# Shaping an antibody interface on a phage-related protein

The target is a bacterial phage-related protein, or possibly one domain of it. Its binding site is largely helical and bordered by strands and loops.

Target sequence: MKKFAFINDAAEREYKELPKEIQQDFGVSLKAIQENKKPFLHITPLKSIGVGVIELKINGSPAFRCVYIAKFMNTVIVLHSFKKTTNQVDKQAMKTLTQRYKELQVEISKIKKNN

The binder is an antibody Fv with a heavy chain (HC) and a light chain (LC).

Starting sequences: VH: EVQLVESGGGLVQPGGSLRLSCAASGFTLDFSIMNWVRQAPGKGLEWVGEILIGIFFDTTHYAESVKGRFTISRDDSKNSLYLQMNSLKTEDTAVYYCARFGRNYDSDSQRRDGTAPWGQGTTVTVSS VL: DIVMTQTPLSLSVTPGQPASISCKSSQSFLNSYSKRYLNWVLQKPGQSPQRLIYEVSNRDSGVPDRFSGSGSGTDFTLKISRVEAEDVGVYYCMQGIKPSTFGQGTKLEIK

Numbering runs sequentially along each chain, and binder residues carry HC or LC. Nothing here is measured in a lab: both the structures and the effects on binding are computed. Each step makes one or more substitutions in the reference, the best design so far, which changes only when a variant outranks it.

## The central helix and the loops around it

What happens to predicted binding with HC S109A? It is roughly unchanged, and the start remains the reference. HC Ser109, in CDR-H3, only grazes target Val28, Lys31, Ala32, Glu35 and Phe40. Alanine keeps faint contact with Val28 and Phe40, so the serine hydroxyl seems to contribute little.

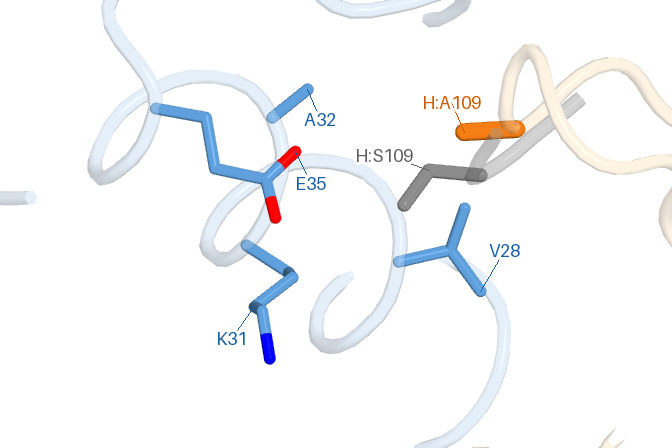
HC S109A is shown with the old side chain in gray, the new one in orange, and target Val28, Lys31, Ala32 and Glu35 in blue. Throughout, dashed lines are the polar contacts of just the one model drawn; the text goes by what most predictions agree on, which may be fewer bonds.

Is HC F31L + HC I33K + HC Y105N + LC S100D worse at binding than the reference? Yes, it is predicted to be far worse. In the reference, HC Phe31 of CDR-H1 covers target Gly27, Val28 and Lys31, while HC Ile33 meets Lys20, Glu21 and Gln24. HC Tyr105 of CDR-H3 hydrogen-bonds to target Asp25, and LC Ser100 of CDR-L3 brushes Lys20. The variant cannot be placed reliably. Lost aromatic surface or a new positive charge near target Lys20 could contribute, but neither is isolated.

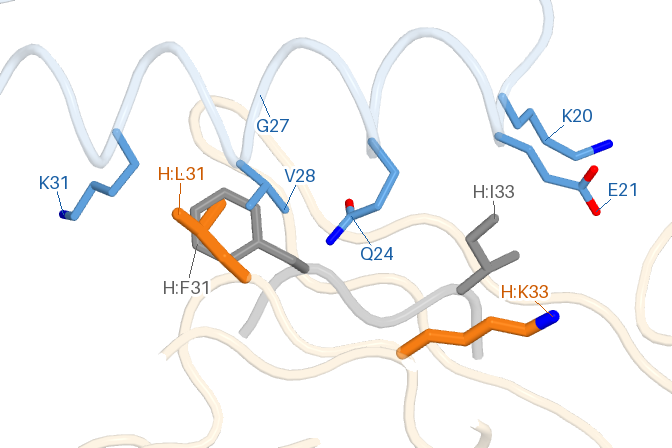
HC F31L + HC I33K is shown with target Lys20, Glu21, Gln24, Gly27, Val28 and Lys31.

Is HC L52R + HC I55G + LC N31G + LC Y37S better, worse or the same? Its predicted binding is far worse, with no dependable model of the complex. In the reference's CDR-H2, HC Leu52 rests against target Lys20, Gln23 and Gln24, and HC Ile55 against Gly27, Leu30 and Lys31. In CDR-L1, LC Asn31 meets target Ser61 and Pro62, and LC Tyr37 meets Lys20 and Glu21. The smaller side chains probably give up packing, while arginine may repel target Lys20.

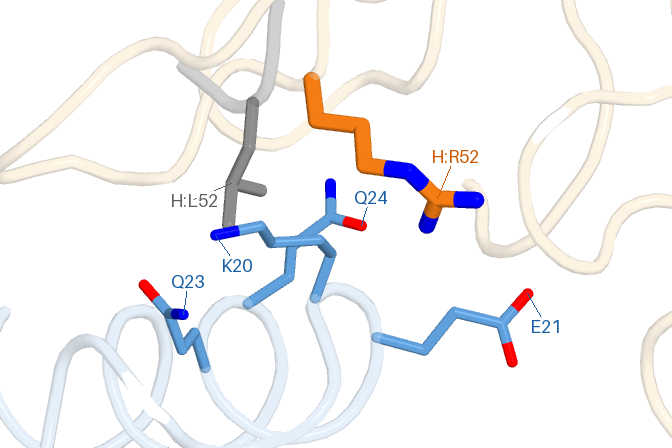
HC L52R is shown with target Lys20, Glu21, Gln23 and Gln24.

How would you characterise the effect of HC F31Q? It is unfavourable: predicted binding suffers. HC Phe31 lies across target Gly27, Val28 and Lys31, and its backbone hydrogen-bonds to Gln24. With glutamine, the binder's placement becomes uncertain. Glycine leaves a flat patch on a helix, which plausibly suits a ring better than a flexible amide.

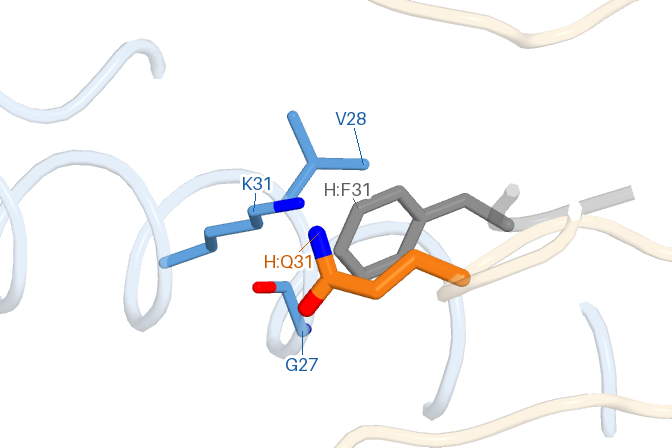
HC F31Q is shown with target Gly27, Val28 and Lys31.

Is it true that HC S109W would impair recognition? No, predicted recognition improves greatly, and this variant becomes the reference. Where serine hardly reaches the target, tryptophan lies against Val28, Lys31 and Ala32 and hydrogen-bonds to Glu35. The large indole appears to fill unused space along the helix. Its neighbours also engage: HC Ser107 gains a backbone hydrogen bond to target Lys37, HC Asp108 forms a salt bridge with that lysine, and HC Gln110 meets target Phe40.

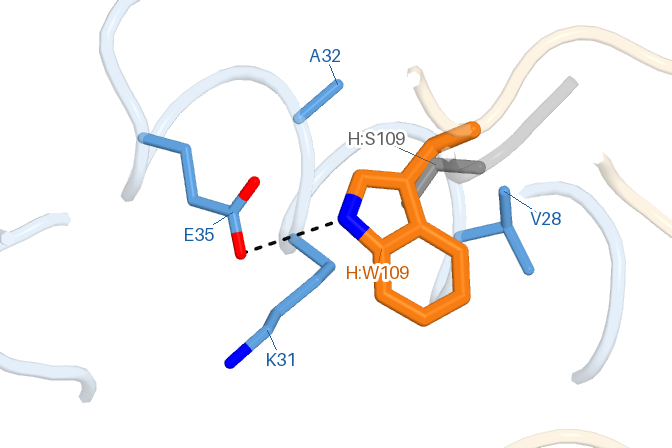
HC S109W is shown with target Val28, Lys31, Ala32 and Glu35.

## The target surface from Lys20 to Asp25

In which direction, if any, does LC I97L move binding? Downward: predicted binding deteriorates. Both isoleucine and leucine at this CDR-L3 position only skim target Lys20, so their direct contacts do not explain the result. LC Tyr33 loses its packing with target Glu21, which may point to an indirect effect.

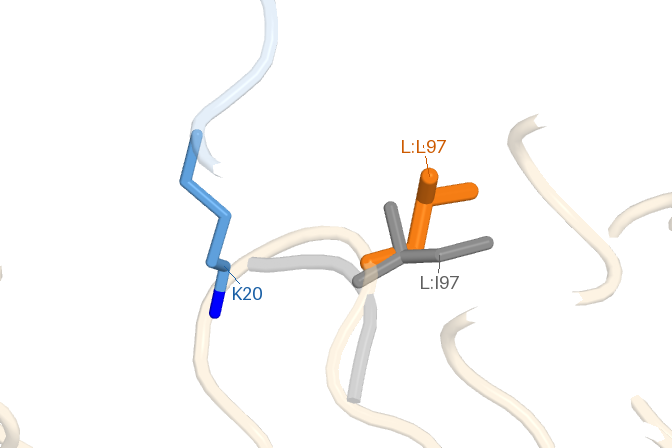
LC I97L is shown with target Lys20.

What happens with HC F56M + HC F57I + HC Y105R + LC I97L? Predicted binding gets much weaker. In CDR-H2, HC Phe56 contacts target Phe4 and Phe6, and HC Phe57 contacts Phe6, Glu12, Tyr15 and Lys16. Their replacements keep almost none of this. HC Arg105 makes a salt bridge with target Asp25 but lacks tyrosine's packing against Gln24, Val28 and Phe40, and LC Leu97 stays marginal. The binder shifts and loses its bonds to target Lys37. The new charge pair evidently cannot offset the combined losses.

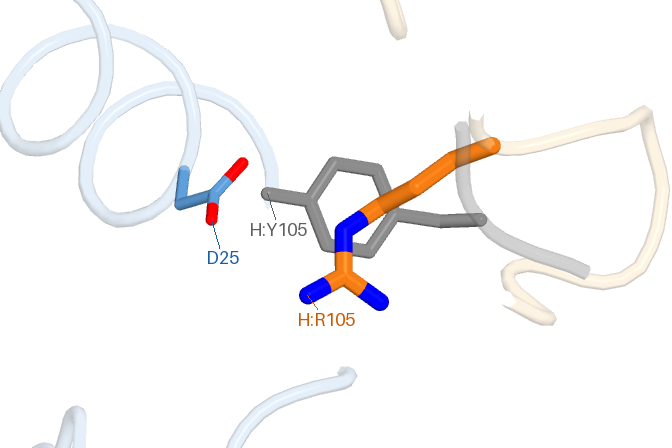
HC Y105R is shown with target Asp25, with the old binder laid onto the new pose.

Is HC I33Q worse at binding than the reference? Yes, it is predicted to be worse. Isoleucine's packing against target Lys20 and Gln24 gives way to a hydrogen bond with Gln24. Other contacts form nearby, but HC Phe31 loses its hold on target Gln24, Gly27 and Val28. The polar side chain seems to unsettle the fit of CDR-H1.

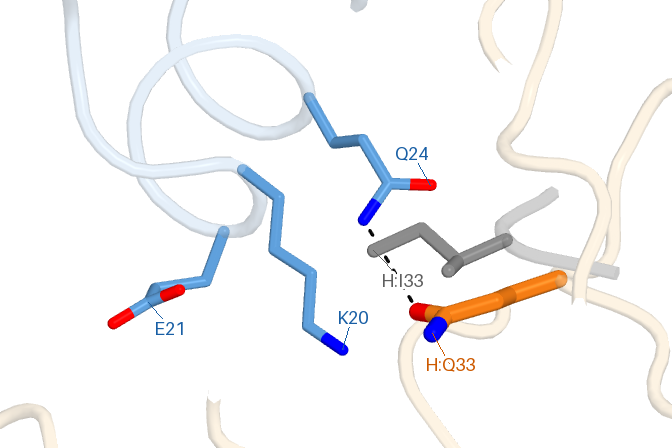
HC I33Q is shown with target Lys20, Glu21 and Gln24.

Does HC L52Y + HC F57L + LC Y33D + LC I97L bind better, worse or the same? Far worse, by prediction. HC Tyr52 keeps leucine's contact with target Lys20 but not Gln23. HC Leu57, LC Asp33 and LC Leu97 have no lasting contact with the target. In CDR-L1, aspartate replaces a ring that rests on target Glu21 and Ile22, and it may be repelled by that glutamate. The share of each substitution is unknown.

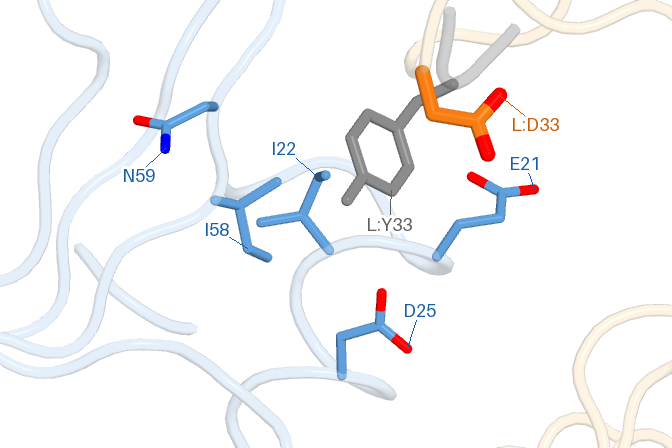
LC Y33D is shown with target Glu21, Ile22, Asp25, Ile58 and Asn59.

How would you describe the effect of HC I33T? It is strongly unfavourable for predicted binding. Threonine hydrogen-bonds to target Gln24 but gives up isoleucine's packing there and on Lys20. HC Leu52 also parts from target Gln23, and HC Phe57 from Tyr15. With both polar replacements faring worse, nonpolar bulk appears to matter more here than a hydrogen bond.

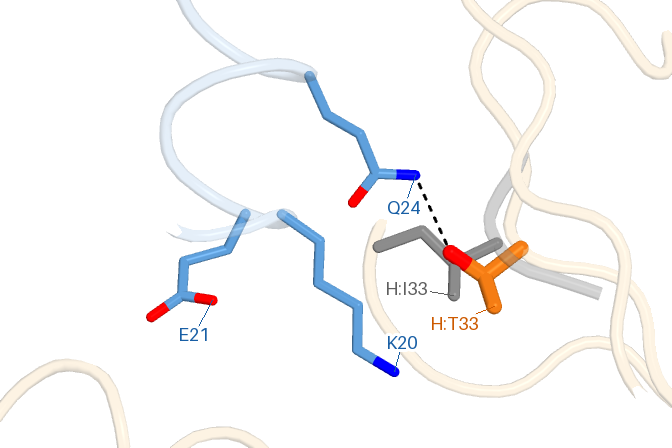
HC I33T is shown with target Lys20, Glu21 and Gln24.

Is it true that HC Y105H would impair recognition? Yes, predicted recognition is impaired. Tyrosine spans target Gln24, Val28 and Phe40 and hydrogen-bonds to Asp25, whereas histidine keeps only Val28. The smaller ring probably lacks the reach to serve the nonpolar patch and the carboxylate at once.

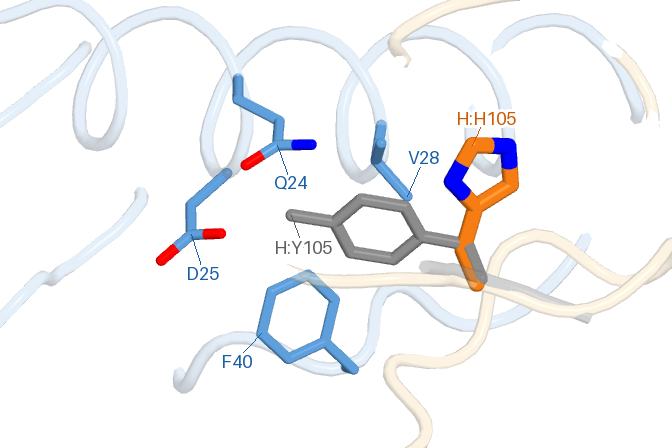
HC Y105H is shown with target Gln24, Asp25, Val28 and Phe40.

Which way, if at all, does binding move with HC L52D? It moves downward in the prediction. Leucine lies against target Lys20 and Gln23, while aspartate contacts and hydrogen-bonds to Gln24. Meanwhile, HC Phe31 loses its contacts with target Gln24, Gly27 and Val28. A new polar bond again seems a poor trade for packing.

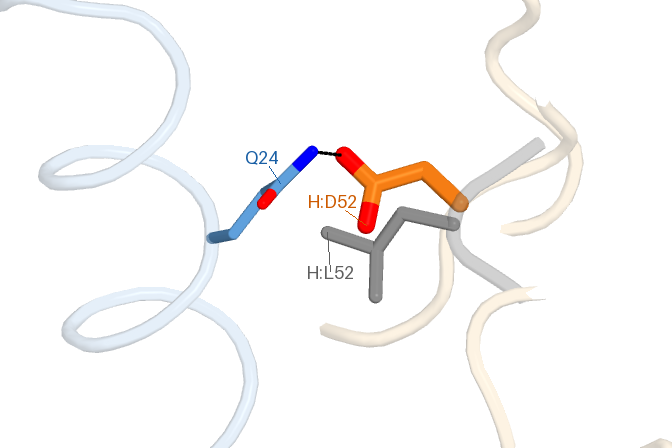
HC L52D is shown with target Gln24, with the old binder laid onto the new pose.

## The flanks near target Glu35 and Phe4

What happens to binding with HC W109Y? Very little is predicted to change, so the reference keeps tryptophan. Tyrosine preserves the packing against target Val28, Lys31 and Ala32 and the hydrogen bond to Glu35, and it also reaches Lys37. Either large ring with a hydrogen-bond donor appears to suit this spot.

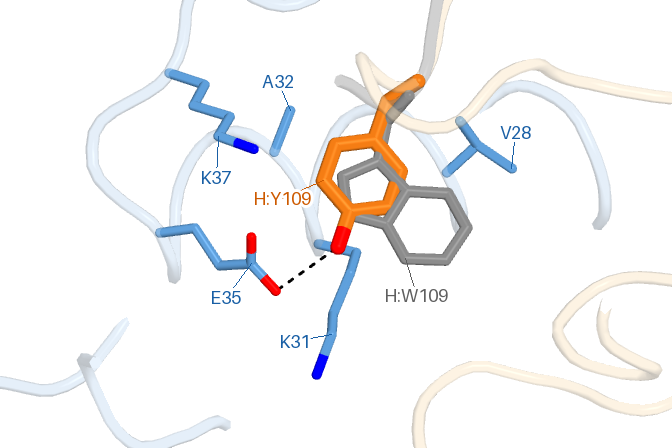
HC W109Y is shown with target Val28, Lys31, Ala32, Glu35 and Lys37.

Is HC F56L worse at binding than the reference? No, it is predicted to be better, and it is carried forward. Leucine touches target Phe4 and Phe6 just as phenylalanine does, so the contacts do not explain the gain. They do suggest that an aromatic ring is unnecessary at this CDR-H2 position.

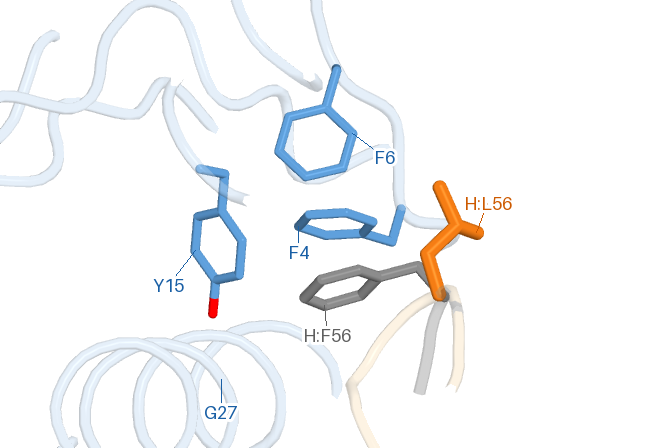
HC F56L is shown with target Phe4, Phe6, Tyr15 and Gly27.

Is HC L56G + HC F57Y + HC R103H + LC S34A better, worse or the same? Its predicted binding is better, and it becomes the reference. HC Gly56 lets go of target Phe4 and Phe6, while HC Ile55 gains Tyr15 and Gly27. HC Tyr57 retains target Tyr15 and Lys16, drops Phe6 and Glu12, and adds a hydrogen bond to Gln23. In CDR-H3, HC His103 replaces arginine's salt bridge to target Asp25 with a hydrogen bond and settles against Glu21. LC position 34 has no stable contact before or after. Glycine may let CDR-H2 sit more comfortably, but no single substitution can be credited.

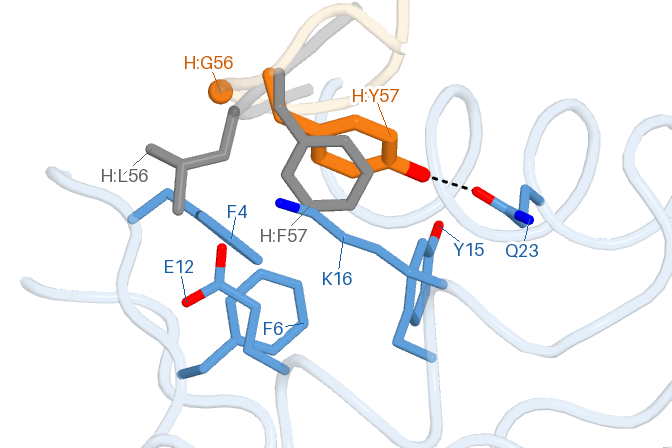
HC F57Y + HC L56G is shown with target Phe4, Phe6, Glu12, Tyr15, Lys16 and Gln23.

How would you characterise HC H103R + HC W109F + HC Q110R + LC N31Y? It is unfavourable: predicted binding suffers. HC Arg103 restores the salt bridge to target Asp25. HC Phe109 covers tryptophan's patch but cannot hydrogen-bond to target Glu35. HC Arg110 and LC Tyr31 touch the target only lightly, like the residues they replace. HC Ile33 and LC Tyr37 lose contact with target Glu21, which now lies near the like-charged LC Glu55. Changes around either target glutamate could account for the decline.

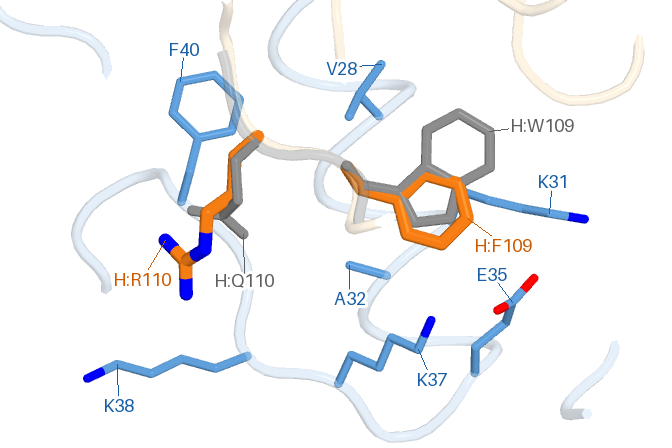
HC W109F + HC Q110R is shown with target Val28, Lys31, Ala32, Glu35, Lys37, Lys38 and Phe40.

## The whole interface

The best design differs from the start by HC F56G + HC F57Y + HC R103H + HC S109W + LC S34A. Its interface is modelled with confidence, and its predicted binding is far better than that of the start.

Final sequences: VH: EVQLVESGGGLVQPGGSLRLSCAASGFTLDFSIMNWVRQAPGKGLEWVGEILIGIGYDTTHYAESVKGRFTISRDDSKNSLYLQMNSLKTEDTAVYYCARFGHNYDSDWQRRDGTAPWGQGTTVTVSS VL: DIVMTQTPLSLSVTPGQPASISCKSSQSFLNSYAKRYLNWVLQKPGQSPQRLIYEVSNRDSGVPDRFSGSGSGTDFTLKISRVEAEDVGVYYCMQGIKPSTFGQGTKLEIK

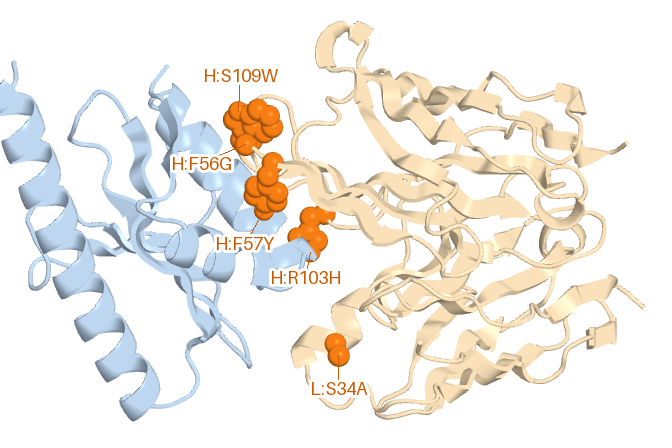
The final complex is shown with the target in pale blue, the binder in pale orange, and side chains that differ from the start as orange spheres.

The predictions favour broad aromatic coverage of the central helix. The clearest gain comes at HC 109, where tryptophan or tyrosine covers target Val28, Lys31 and Ala32 and bonds to Glu35. HC Phe31 and HC Tyr105 extend that coverage, and nonpolar HC Ile33 and HC Leu52 fit beside target Lys20.

The favoured design also pairs HC Glu50 with target Lys20 and HC Arg111 with target Asp25, and it keeps packing from HC Ile55, LC Tyr33 and LC Tyr37, though none of these is tested alone. HC 56 can be smaller than phenylalanine, while HC Tyr57 and HC His103 are supported only as part of a combination.

The predictions argue against polar replacements at HC 31, 33 and 52, a shorter ring at HC 105, leucine at LC 97, and stripping several packing side chains at once. On this target, they favour hydrogen bonds that accompany close packing over those that replace it.